# Two-helix minibinder variants against a ShKT domain-containing protein

## The target and its site

The target was a ShKT domain-containing protein from the nematode family Rhabditidae; the ShKT domain is a small, disulfide-rich fold named after a sea anemone toxin.

Target sequence: MLYSFFILALFSPLVISYTTKPPCCRDHLGTAACSKLMHQNTRLFAKRCNSDAEFRLIQCCSSCNTDGIGMAYDLIARSLVSEHCFDRYGPGFCDRYVNKTDVFEPHNTWSCDGENPQIAFRTCRKSCGYCNFSVVQYTLDNALQACRVQPVAEEKRRWRVKFYSTTTTTTSSPSPMEVINSTYQFWNHN

The binder was a 64-residue protein with two helices. In the starting model, helix 1 lay along a target surface that included Phe93, Tyr97, Trp110, Ile119 and Arg122, while helix 2 ran past target Arg96, Val103 and Phe104. Each variant carried two mutations and was compared with the best design so far, called the reference. The structures and the binding effects alike came from a prediction model; nothing here was measured in a laboratory.

Starting design: MKLTYNEVEDLFHSAIIAAFKLEDYLEAFDINSPEAQRILRRLERIVDILDEEVEKLYKEKKAQ

Predicted starting complex, target first:
Amino acid sequence: MLYSFFILALFSPLVISYTTKPPCCRDHLGTAACSKLMHQNTRLFAKRCNSDAEFRLIQCCSSCNTDGIGMAYDLIARSLVSEHCFDRYGPGFCDRYVNKTDVFEPHNTWSCDGENPQIAFRTCRKSCGYCNFSVVQYTLDNALQACRVQPVAEEKRRWRVKFYSTTTTTTSSPSPMEVINSTYQFWNHN
Amino acid sequence: MKLTYNEVEDLFHSAIIAAFKLEDYLEAFDINSPEAQRILRRLERIVDILDEEVEKLYKEKKAQ
């Protein structure tokens, strides 16, 4: 009996890349965007904070934490996560997230617990283990700590500058939101 | 031009992030612009193309 369990353990995959933490809690839609939404219709904003997991935990997570807007993160996060616990994408896509670390460098940012766990949460919520509440503790403290383990964000910004500029020395690049807004208005022929 | 697996994967996930952010912004502000919707569809098409290439390269690398 013990030898059978030992053999099964040896047969198990060598690398399992499930998440152990909630998605990083900040205003991923953009701080200015979330503030504008809250100002325009605070009641609707609060309703979204209390009924939509992606809005509450990812898009406007910091803004939803504002006193008087919605339920506290620790009280509502698990129920929101469990309401739509499934994978949006097929098993082939999500297998790449779960099993990727067994064939690639250990600091690959495109996994269940890499730099962009918010993508994994939206596309592979079940397969990545986000619905396993015995492992993933949905507290605000844990969700804020998840933001501190994104070591390549600064390097990606430098990488982008390298692609678009060969001689620039400026530090006054527009924010991503400013770039999107300028391009959007330009195409609409303001 | 031949890109490495990591380069194609970075492009793929960058395209997904851009598509999600644009879609989220348009939905959040109820923006119904034909030009913005065309840009979103083009991004989604780019994501689909890159997904196929990442899958191909992933299988090649895993087979090694």
């Amino acid at each position: 009996m013990l030898y059978s369990f030992f053999i099964l353990a040896l047969f198990s995959p060598l690398v399992i890349s499930y998440t152990t933490k909630p998605p990083c809690c900040r205003d991923h839609l953009g701080t200015a965007a979330c503030s504008k939404l809250m100002h325009q219709n605070t009641r609707l904003f609060a309703k979204r904070c209390n009924s939509d997991a992606e809005f509450r935990l990812i898009q406007c997570c910091s803004s939803c934490n504002t006193d008087g807007i919605g339920m506290a993160y620790d009280l509502i996060a698990r129920s929101l996560v469990s309401e739509h616990c499934f994978d949006r994408y097929g098993p082939g896509f999500c297998d790449r997230y779960v099993n990727k670390t067994d064939v690639f460098e250990p600091h690959n940012t495109w996994s269940c617990d890499g730099e962009n766990p918010q993508i994994a949460f939206r596309t592979c919520r079940k397969s990545c283990g986000y619905c396993n509440f015995s492992v993933v503790q949905y507290t605000l403290d844990n969700a804020l700590q998840a933001c501190r383990v994104q070591p390549v964000a600064e390097e990606k910004r430098r990488w982008r500058v390298k692609f678009y500029s060969t001689t620039t020395t400026t530090t006054s690049s527009p924010s991503p939101m400013e770039v999107i807004n300028s391009t959007y208005q330009f195409w609409n022929h303001n | 031009m031949k890109l490495t697996y990591n380069e194609v994967e970075d492009l793929f996930h960058s395209a997904i992030i851009a598509a999600f952010k644009l879609e989220d912004y348009l939905e959040a502000f109820d923006i119904n612009s034909p030009e913005a919707q065309r840009i979103l569809r083009r991004l989604e098409r780019i994501v689909d193309i890159l997904d196929e290439e990442v899958e191909k390269l992933y299988k090649e690398k895993k087979a090694q």

## The middle of helix 1

The first variant combined Asp24Gln and Glu35Met. Once these mutations were made, the predicted interaction with the target was severely undermined, and the reference stayed as it was. Asp24, on helix 1, had hydrogen-bonded to target Gln59 and formed a salt bridge with target Arg122. Glu35, on helix 2, had no steady contact. The model could not place the variant reliably, so its new contacts are unknown. Glutamine carries no charge and cannot form that salt bridge, which may have contributed, although the two mutations were not separated.

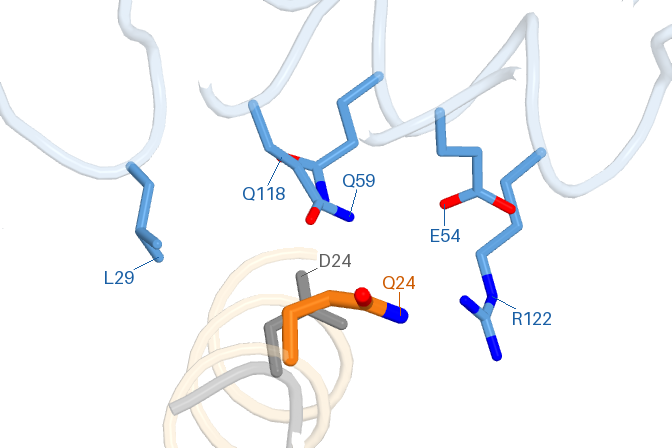
Close-up of Asp24Gln, with the old side chain in gray, the new one in orange and target residues Leu29, Glu54, Gln59, Gln118 and Arg122 in blue. Dashes in these pictures mark polar contacts in a single prediction; the text follows the consensus of the predictions, so the two can differ.

The next variant paired Ile17Asp with Ala28Leu, both on helix 1. According to the structural model, the pair greatly increased binding to the target, and both mutations were carried into the reference. Ile17 had lain against target Trp110 and Ile119; Asp17 instead hydrogen-bonded to target Gln118. Ala28 had touched only target Leu37, whereas Leu28 reached Leu37, Arg48 and Phe55, and its backbone hydrogen-bonded to Arg48. The binder also shifted, bringing Phe12 against target Trp110. Leucine's larger nonpolar side chain probably suited this pocket better than alanine, but the share owed to each mutation is unknown.

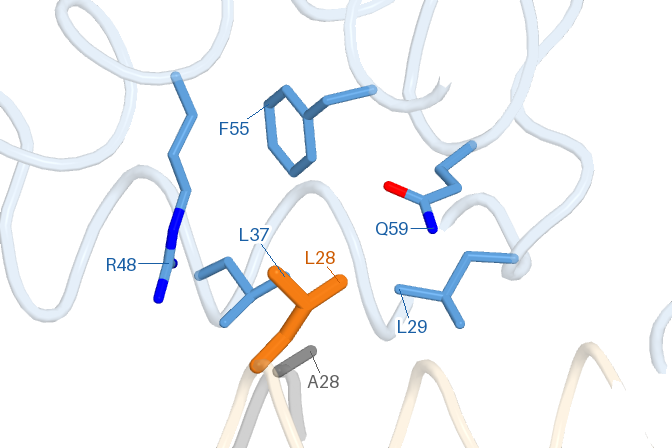
Close-up of Ala28Leu with target residues Leu29, Leu37, Arg48, Phe55 and Gln59.

## Helix 2 beside Arg96

Leu22Phe, on helix 1, was tested with Glu55Gly, on helix 2. Basically, the pair pushed predicted binding downward, and the reference was kept. Residue 22 had no steady contact either before or after. Glu55 had formed a salt bridge with target Arg96, while Gly55 made only marginal contact there. The pose moved, and Val54 lost its contact with target Phe104. Loss of the negative charge facing Arg96 is a plausible reason, since glycine has no side chain to replace it.

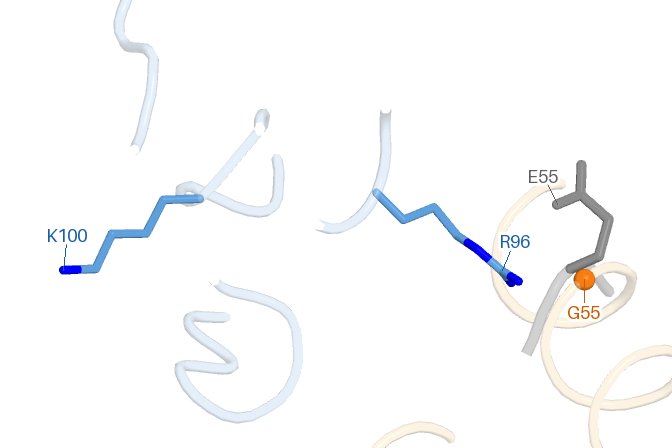
Close-up of Glu55Gly with target residues Arg96 and Lys100.

## Helix 1 facing Trp187 and Ile180

Lys21Asn and Leu22Gln changed neighboring positions on helix 1. The model's best guess was that the pair strengthened binding, and both mutations joined the reference. Lys21 had rested on target His28; Asn21 contacted target Leu29 and Trp187 and hydrogen-bonded to Gln59. Leu22 had no steady contact, whereas Gln22 lay against target Thr183 and hydrogen-bonded to Trp187. A shift in pose also brought Met1 to target Phe163 and Ala18 to Ile180. The new polar side chains probably helped by hydrogen bonding at this edge, though their effects were not isolated.

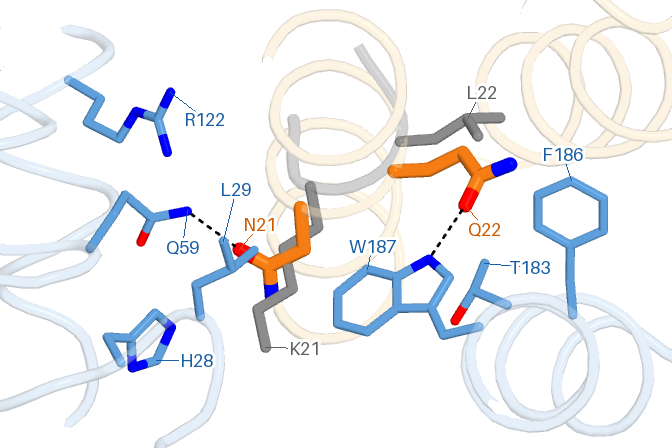
Close-up of Lys21Asn and Leu22Gln with target residues His28, Leu29, Gln59, Arg122, Thr183, Phe186 and Trp187.

The following variant carried Ala18Tyr and Glu27Tyr, both on helix 1. Of the two designs, the reference was predicted to be much the better binder, so neither mutation was kept. Ala18 had contacted target Ile180, but Tyr18 had no steady contact. At position 27, a salt bridge with target Arg48 gave way to simple contact with the same residue. The pose shifted, and helix 2 residue Leu43 lost target Val179. Tyrosine may have been too bulky for the place held by Ala18, though Glu27Tyr could also have contributed.

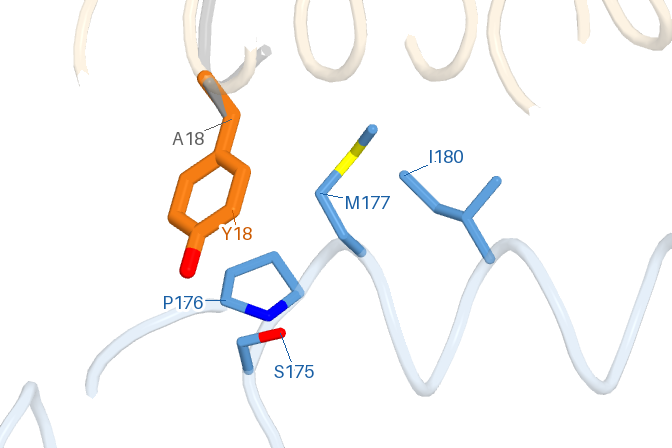
Close-up of Ala18Tyr with target residues Ser175, Pro176, Met177 and Ile180.

Ala15Leu was then combined with Asp24Gln. Once these helix 1 mutations were made, the predicted interaction was again severely undermined, and the reference did not change. Ala15 had only grazed target Ile180, while Asp24 still hydrogen-bonded to Gln59 and held its salt bridge with Arg122. No dependable placement of the variant emerged. Asp24Gln had now accompanied a large predicted loss with two different partners, which is consistent with a need for negative charge near Arg122 but does not prove it.

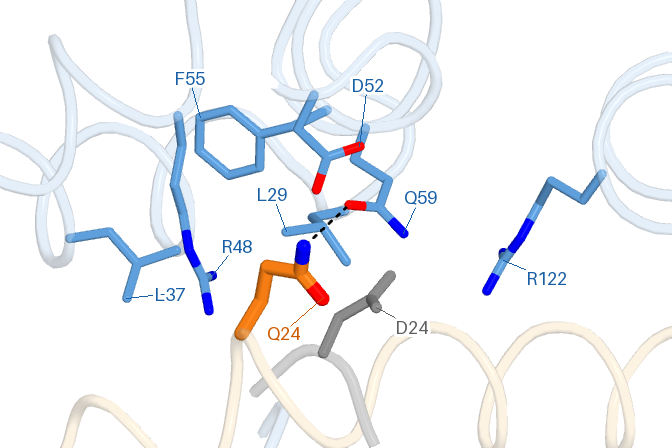
Close-up of Asp24Gln with target residues Leu29, Leu37, Arg48, Asp52, Phe55, Gln59 and Arg122.

## Polar and aromatic anchors

His13Asn and Tyr25Phe were introduced together on helix 1. According to the structural model, they greatly decreased binding to the target, and the reference was retained. His13 had hydrogen-bonded to target Tyr97 and to the backbone of Thr109, while also lying against Trp110, Asn116 and Ile119. Tyr25 had contacted target Ala33 and Trp187 and hydrogen-bonded to the backbone of Asn190. The variant had no trustworthy pose. Asparagine lacks histidine's aromatic ring, a possible reason for the loss, but this pair alone could not assign it.

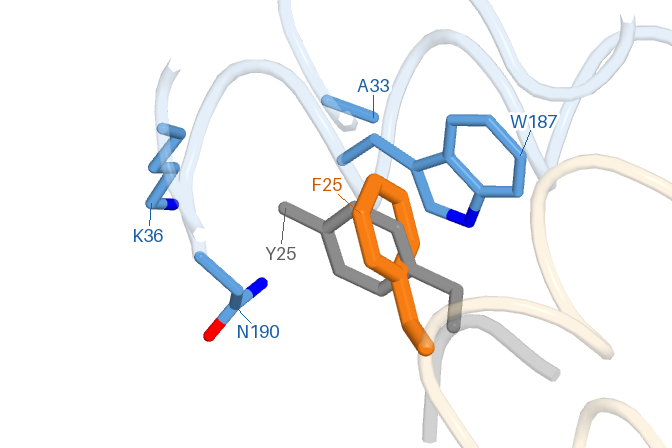
Close-up of Tyr25Phe, with the variant laid onto the earlier design's pose and target residues Ala33, Lys36, Trp187 and Asn190.

Phe12Gln, on helix 1, came with Ile46Leu, on helix 2. Basically, the pair pushed predicted binding downward, leaving the reference in place. Phe12 had covered target Phe93 and Trp110, but Gln12 made only slight contact with Arg96 and Trp110. Residue 46 kept target Pro176 and exchanged Val179 for Ile180. Elsewhere, Glu9 and Val54 lost contact with target Phe104. Polar glutamine was probably a poorer match than phenylalanine for the aromatic surface.

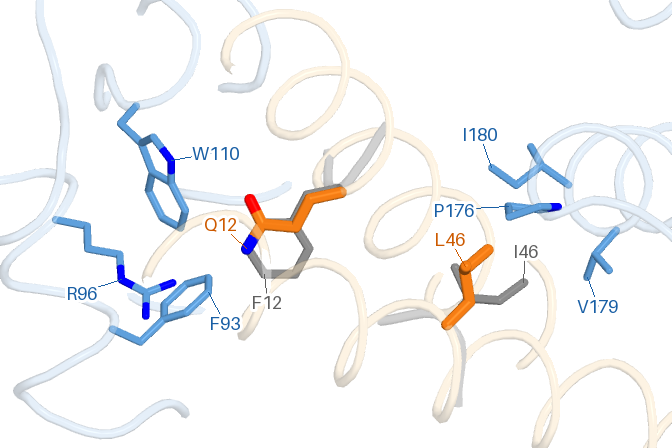
Close-up of Phe12Gln and Ile46Leu with target residues Phe93, Arg96, Trp110, Pro176, Val179 and Ile180.

Ser14Leu, on helix 1, was paired with Lys62Val, near the end of helix 2. The model's guess was that binding became much weaker, and neither mutation was adopted. Ser14 had hydrogen-bonded to target Arg160. Lys62 had formed a salt bridge with target Asp102 and touched Val103. The new complex could not be positioned with confidence. Both replacements removed polar side-chain groups, but the contacts do not show which loss mattered or why the effect was so large.

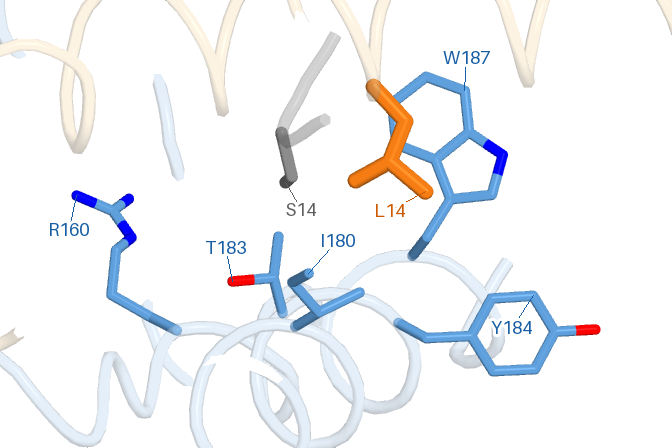
Close-up of Ser14Leu with target residues Arg160, Ile180, Thr183, Tyr184 and Trp187.

## The Phe186 and Trp159 surfaces

Tyr25Phe returned alongside Glu35Arg. Of this variant and the reference, neither was predicted to be clearly the better binder, and the reference was left unchanged. Phe25 lost the hydrogen bond to the backbone of target Asn190 and the contact with Ala33, but kept Trp187 and gained Phe186. Arg35 only brushed Phe186. Phenylalanine's retained aromatic ring may explain the tolerance, although Arg35 could have masked a small cost. This result shifts some suspicion for the earlier loss toward His13Asn.

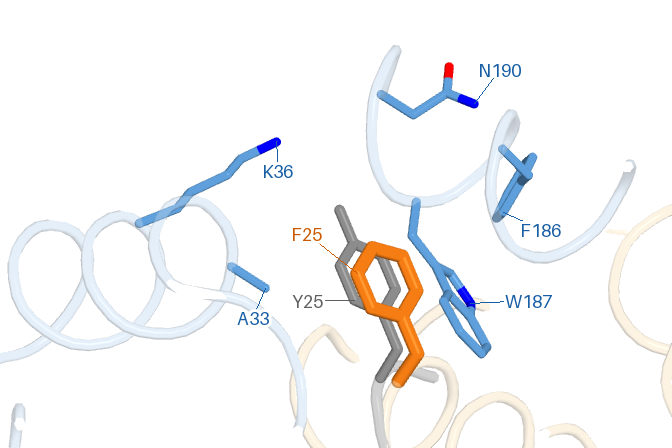
Close-up of Tyr25Phe with target residues Ala33, Lys36, Phe186, Trp187 and Asn190.

Glu7Lys and Ala15Gln were both placed on helix 1. Once they were made, the predicted interaction was severely undermined, and the reference stood. Glu7 had lain against target Trp159, while Ala15 had made slight contact with Ile180. The variant's pose was too uncertain to interpret. Two larger residues at position 15 had now accompanied large losses, suggesting limited room there, but each had come with another mutation.

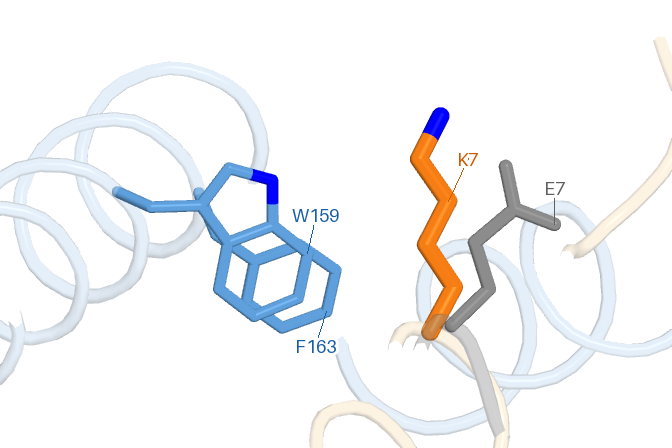
Close-up of Glu7Lys with target residues Trp159 and Phe163.

Glu35Arg and Ile46Leu then changed helix 2. According to the structural model, they left binding to the target essentially unaffected, and the reference was not replaced. Arg35 contacted target Phe186, where Glu35 had made no steady contact. Leu46 kept target Pro176 and Val179 and added Ile180, while Met1 lost Phe163 and Lys62 lost Val103. Isoleucine and leucine are similar in size and both nonpolar, which probably made that exchange easy. The earlier drop with Ile46Leu therefore points more toward Phe12Gln.

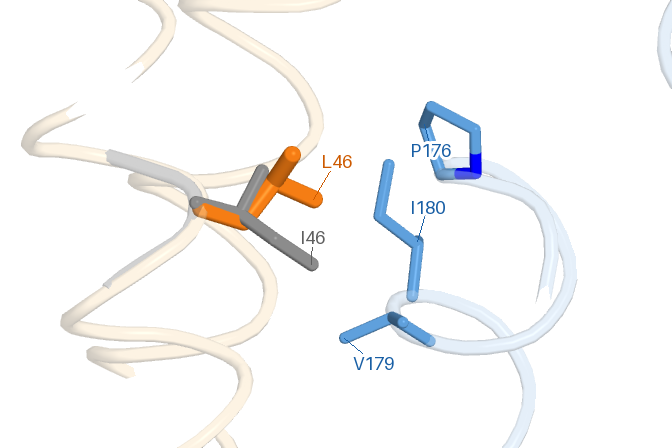
Close-up of Ile46Leu with target residues Pro176, Val179 and Ile180.

## Arg48 and the Trp110 patch

Glu23Tyr and Glu27Asp altered the acidic side of helix 1. Basically, they pushed predicted binding sharply downward, so the reference kept both glutamates. Residue 23 exchanged a slight contact with target Arg88 for one with Arg122. Glu27 lost its salt bridge with target Arg48, and Asp27 found no steady partner. After a shift in pose, Asp24 formed a salt bridge with Arg48, but Ile16 lost Phe93 and Ala18 lost Ile180. Aspartate's shorter side chain may explain the lost contact at 27; the contacts do not settle the cause of the overall drop.

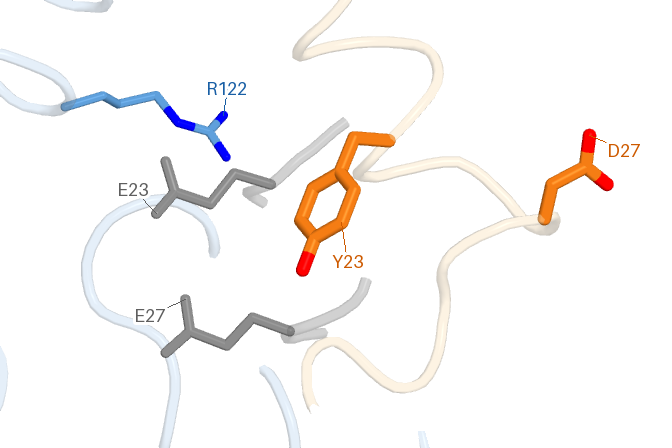
Close-up of Glu23Tyr and Glu27Asp, with the old binder laid onto the new pose and target residue Arg122.

Glu9Ser was joined by Phe12Leu on helix 1. The model's guess was that the pair strengthened binding, and both mutations entered the reference. Ser9 kept the hydrogen bond to target Trp110 and exchanged contact with Phe104 for Thr109. Leu12 kept Trp110 but gave up Phe93. Tyr5 gained Trp110, His13 gained Tyr97 and Ile16 gained Tyr89, while the salt bridge from Lys62 to target Asp102 disappeared. Leucine remained nonpolar, unlike the glutamine tried at position 12, which may be why it suited this patch; the contribution of Ser9 is not separable.

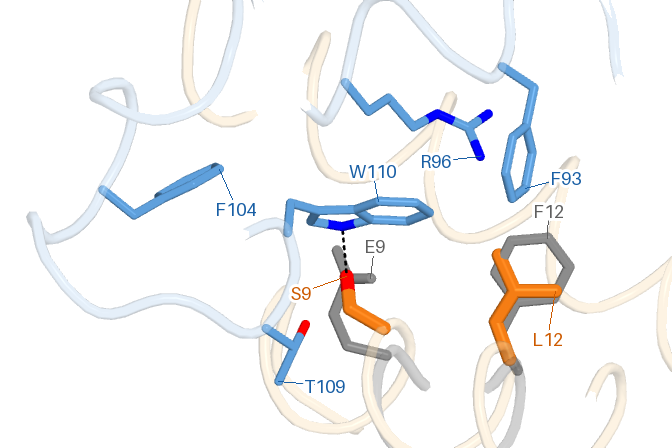
Close-up of Glu9Ser and Phe12Leu with target residues Phe93, Arg96, Phe104, Thr109 and Trp110.

Glu27Leu, on helix 1, was tested with Leu57Tyr, on helix 2. Of the two designs, neither was predicted to be clearly the better binder, and the reference was retained. Leu27 lost the salt bridge with target Arg48 and only skimmed that residue. Leu57 had scarcely met target Phe104, and Tyr57 had no steady contact. Tyr58 gained hydrogen bonds to target Asp95, while His13 lost Tyr97 and Phe20 lost Ile119. These gains and losses may have offset one another.

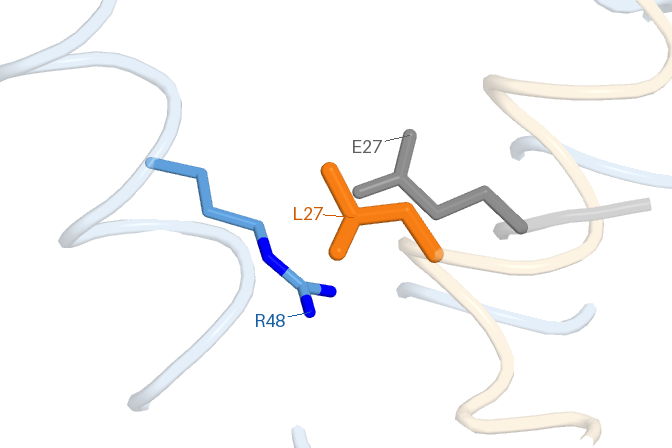
Close-up of Glu27Leu with target residue Arg48.

## The final interface

The best design overall was the reference carrying Ile17Asp, Ala28Leu, Lys21Asn, Leu22Gln, Glu9Ser and Phe12Leu. It was predicted to bind far better than the starting design, with a confidently modelled interface.

Final design: MKLTYNEVSDLLHSAIDAAFNQEDYLELFDINSPEAQRILRRLERIVDILDEEVEKLYKEKKAQ

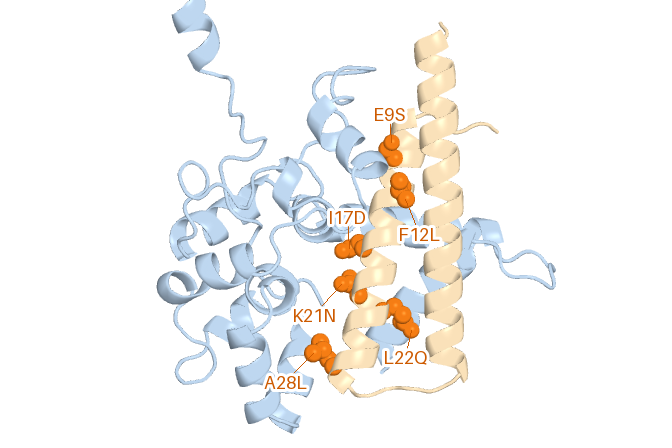
The whole final complex, with the target in pale blue, the binder in pale orange and the side chains that differ from the start shown as orange spheres.

## What this target wants from a binder

The predictions favored a helix 1 that mixes nonpolar, aromatic and polar contacts. Near target Trp110, position 12 favored a nonpolar side chain: leucine arrived with a gain and glutamine with a loss. Ser9 and His13 supply hydrogen bonds in the final model, and replacing His13 with asparagine is best avoided. Leu28 fills the surface around target Leu37 and Phe55, while Asn21 and Gln22 suit the polar opportunities around Gln59 and Trp187.

Charge also appears to matter. An acid at position 24 faces target Arg122, and its replacement by glutamine coincided with large losses twice. Glu55 on helix 2 similarly faces target Arg96 and is better not replaced with glycine. The salt bridge from Glu27 to target Arg48 looks less essential, since leucine was tolerated there alongside Leu57Tyr.

Small residues are the safer choice at positions 15 and 18, near target Ile180. Position 25 accepted either tyrosine or phenylalanine, and position 46 either isoleucine or leucine, in at least one pairing each. Because every variant carried two mutations, these preferences remain computed tendencies rather than isolated effects.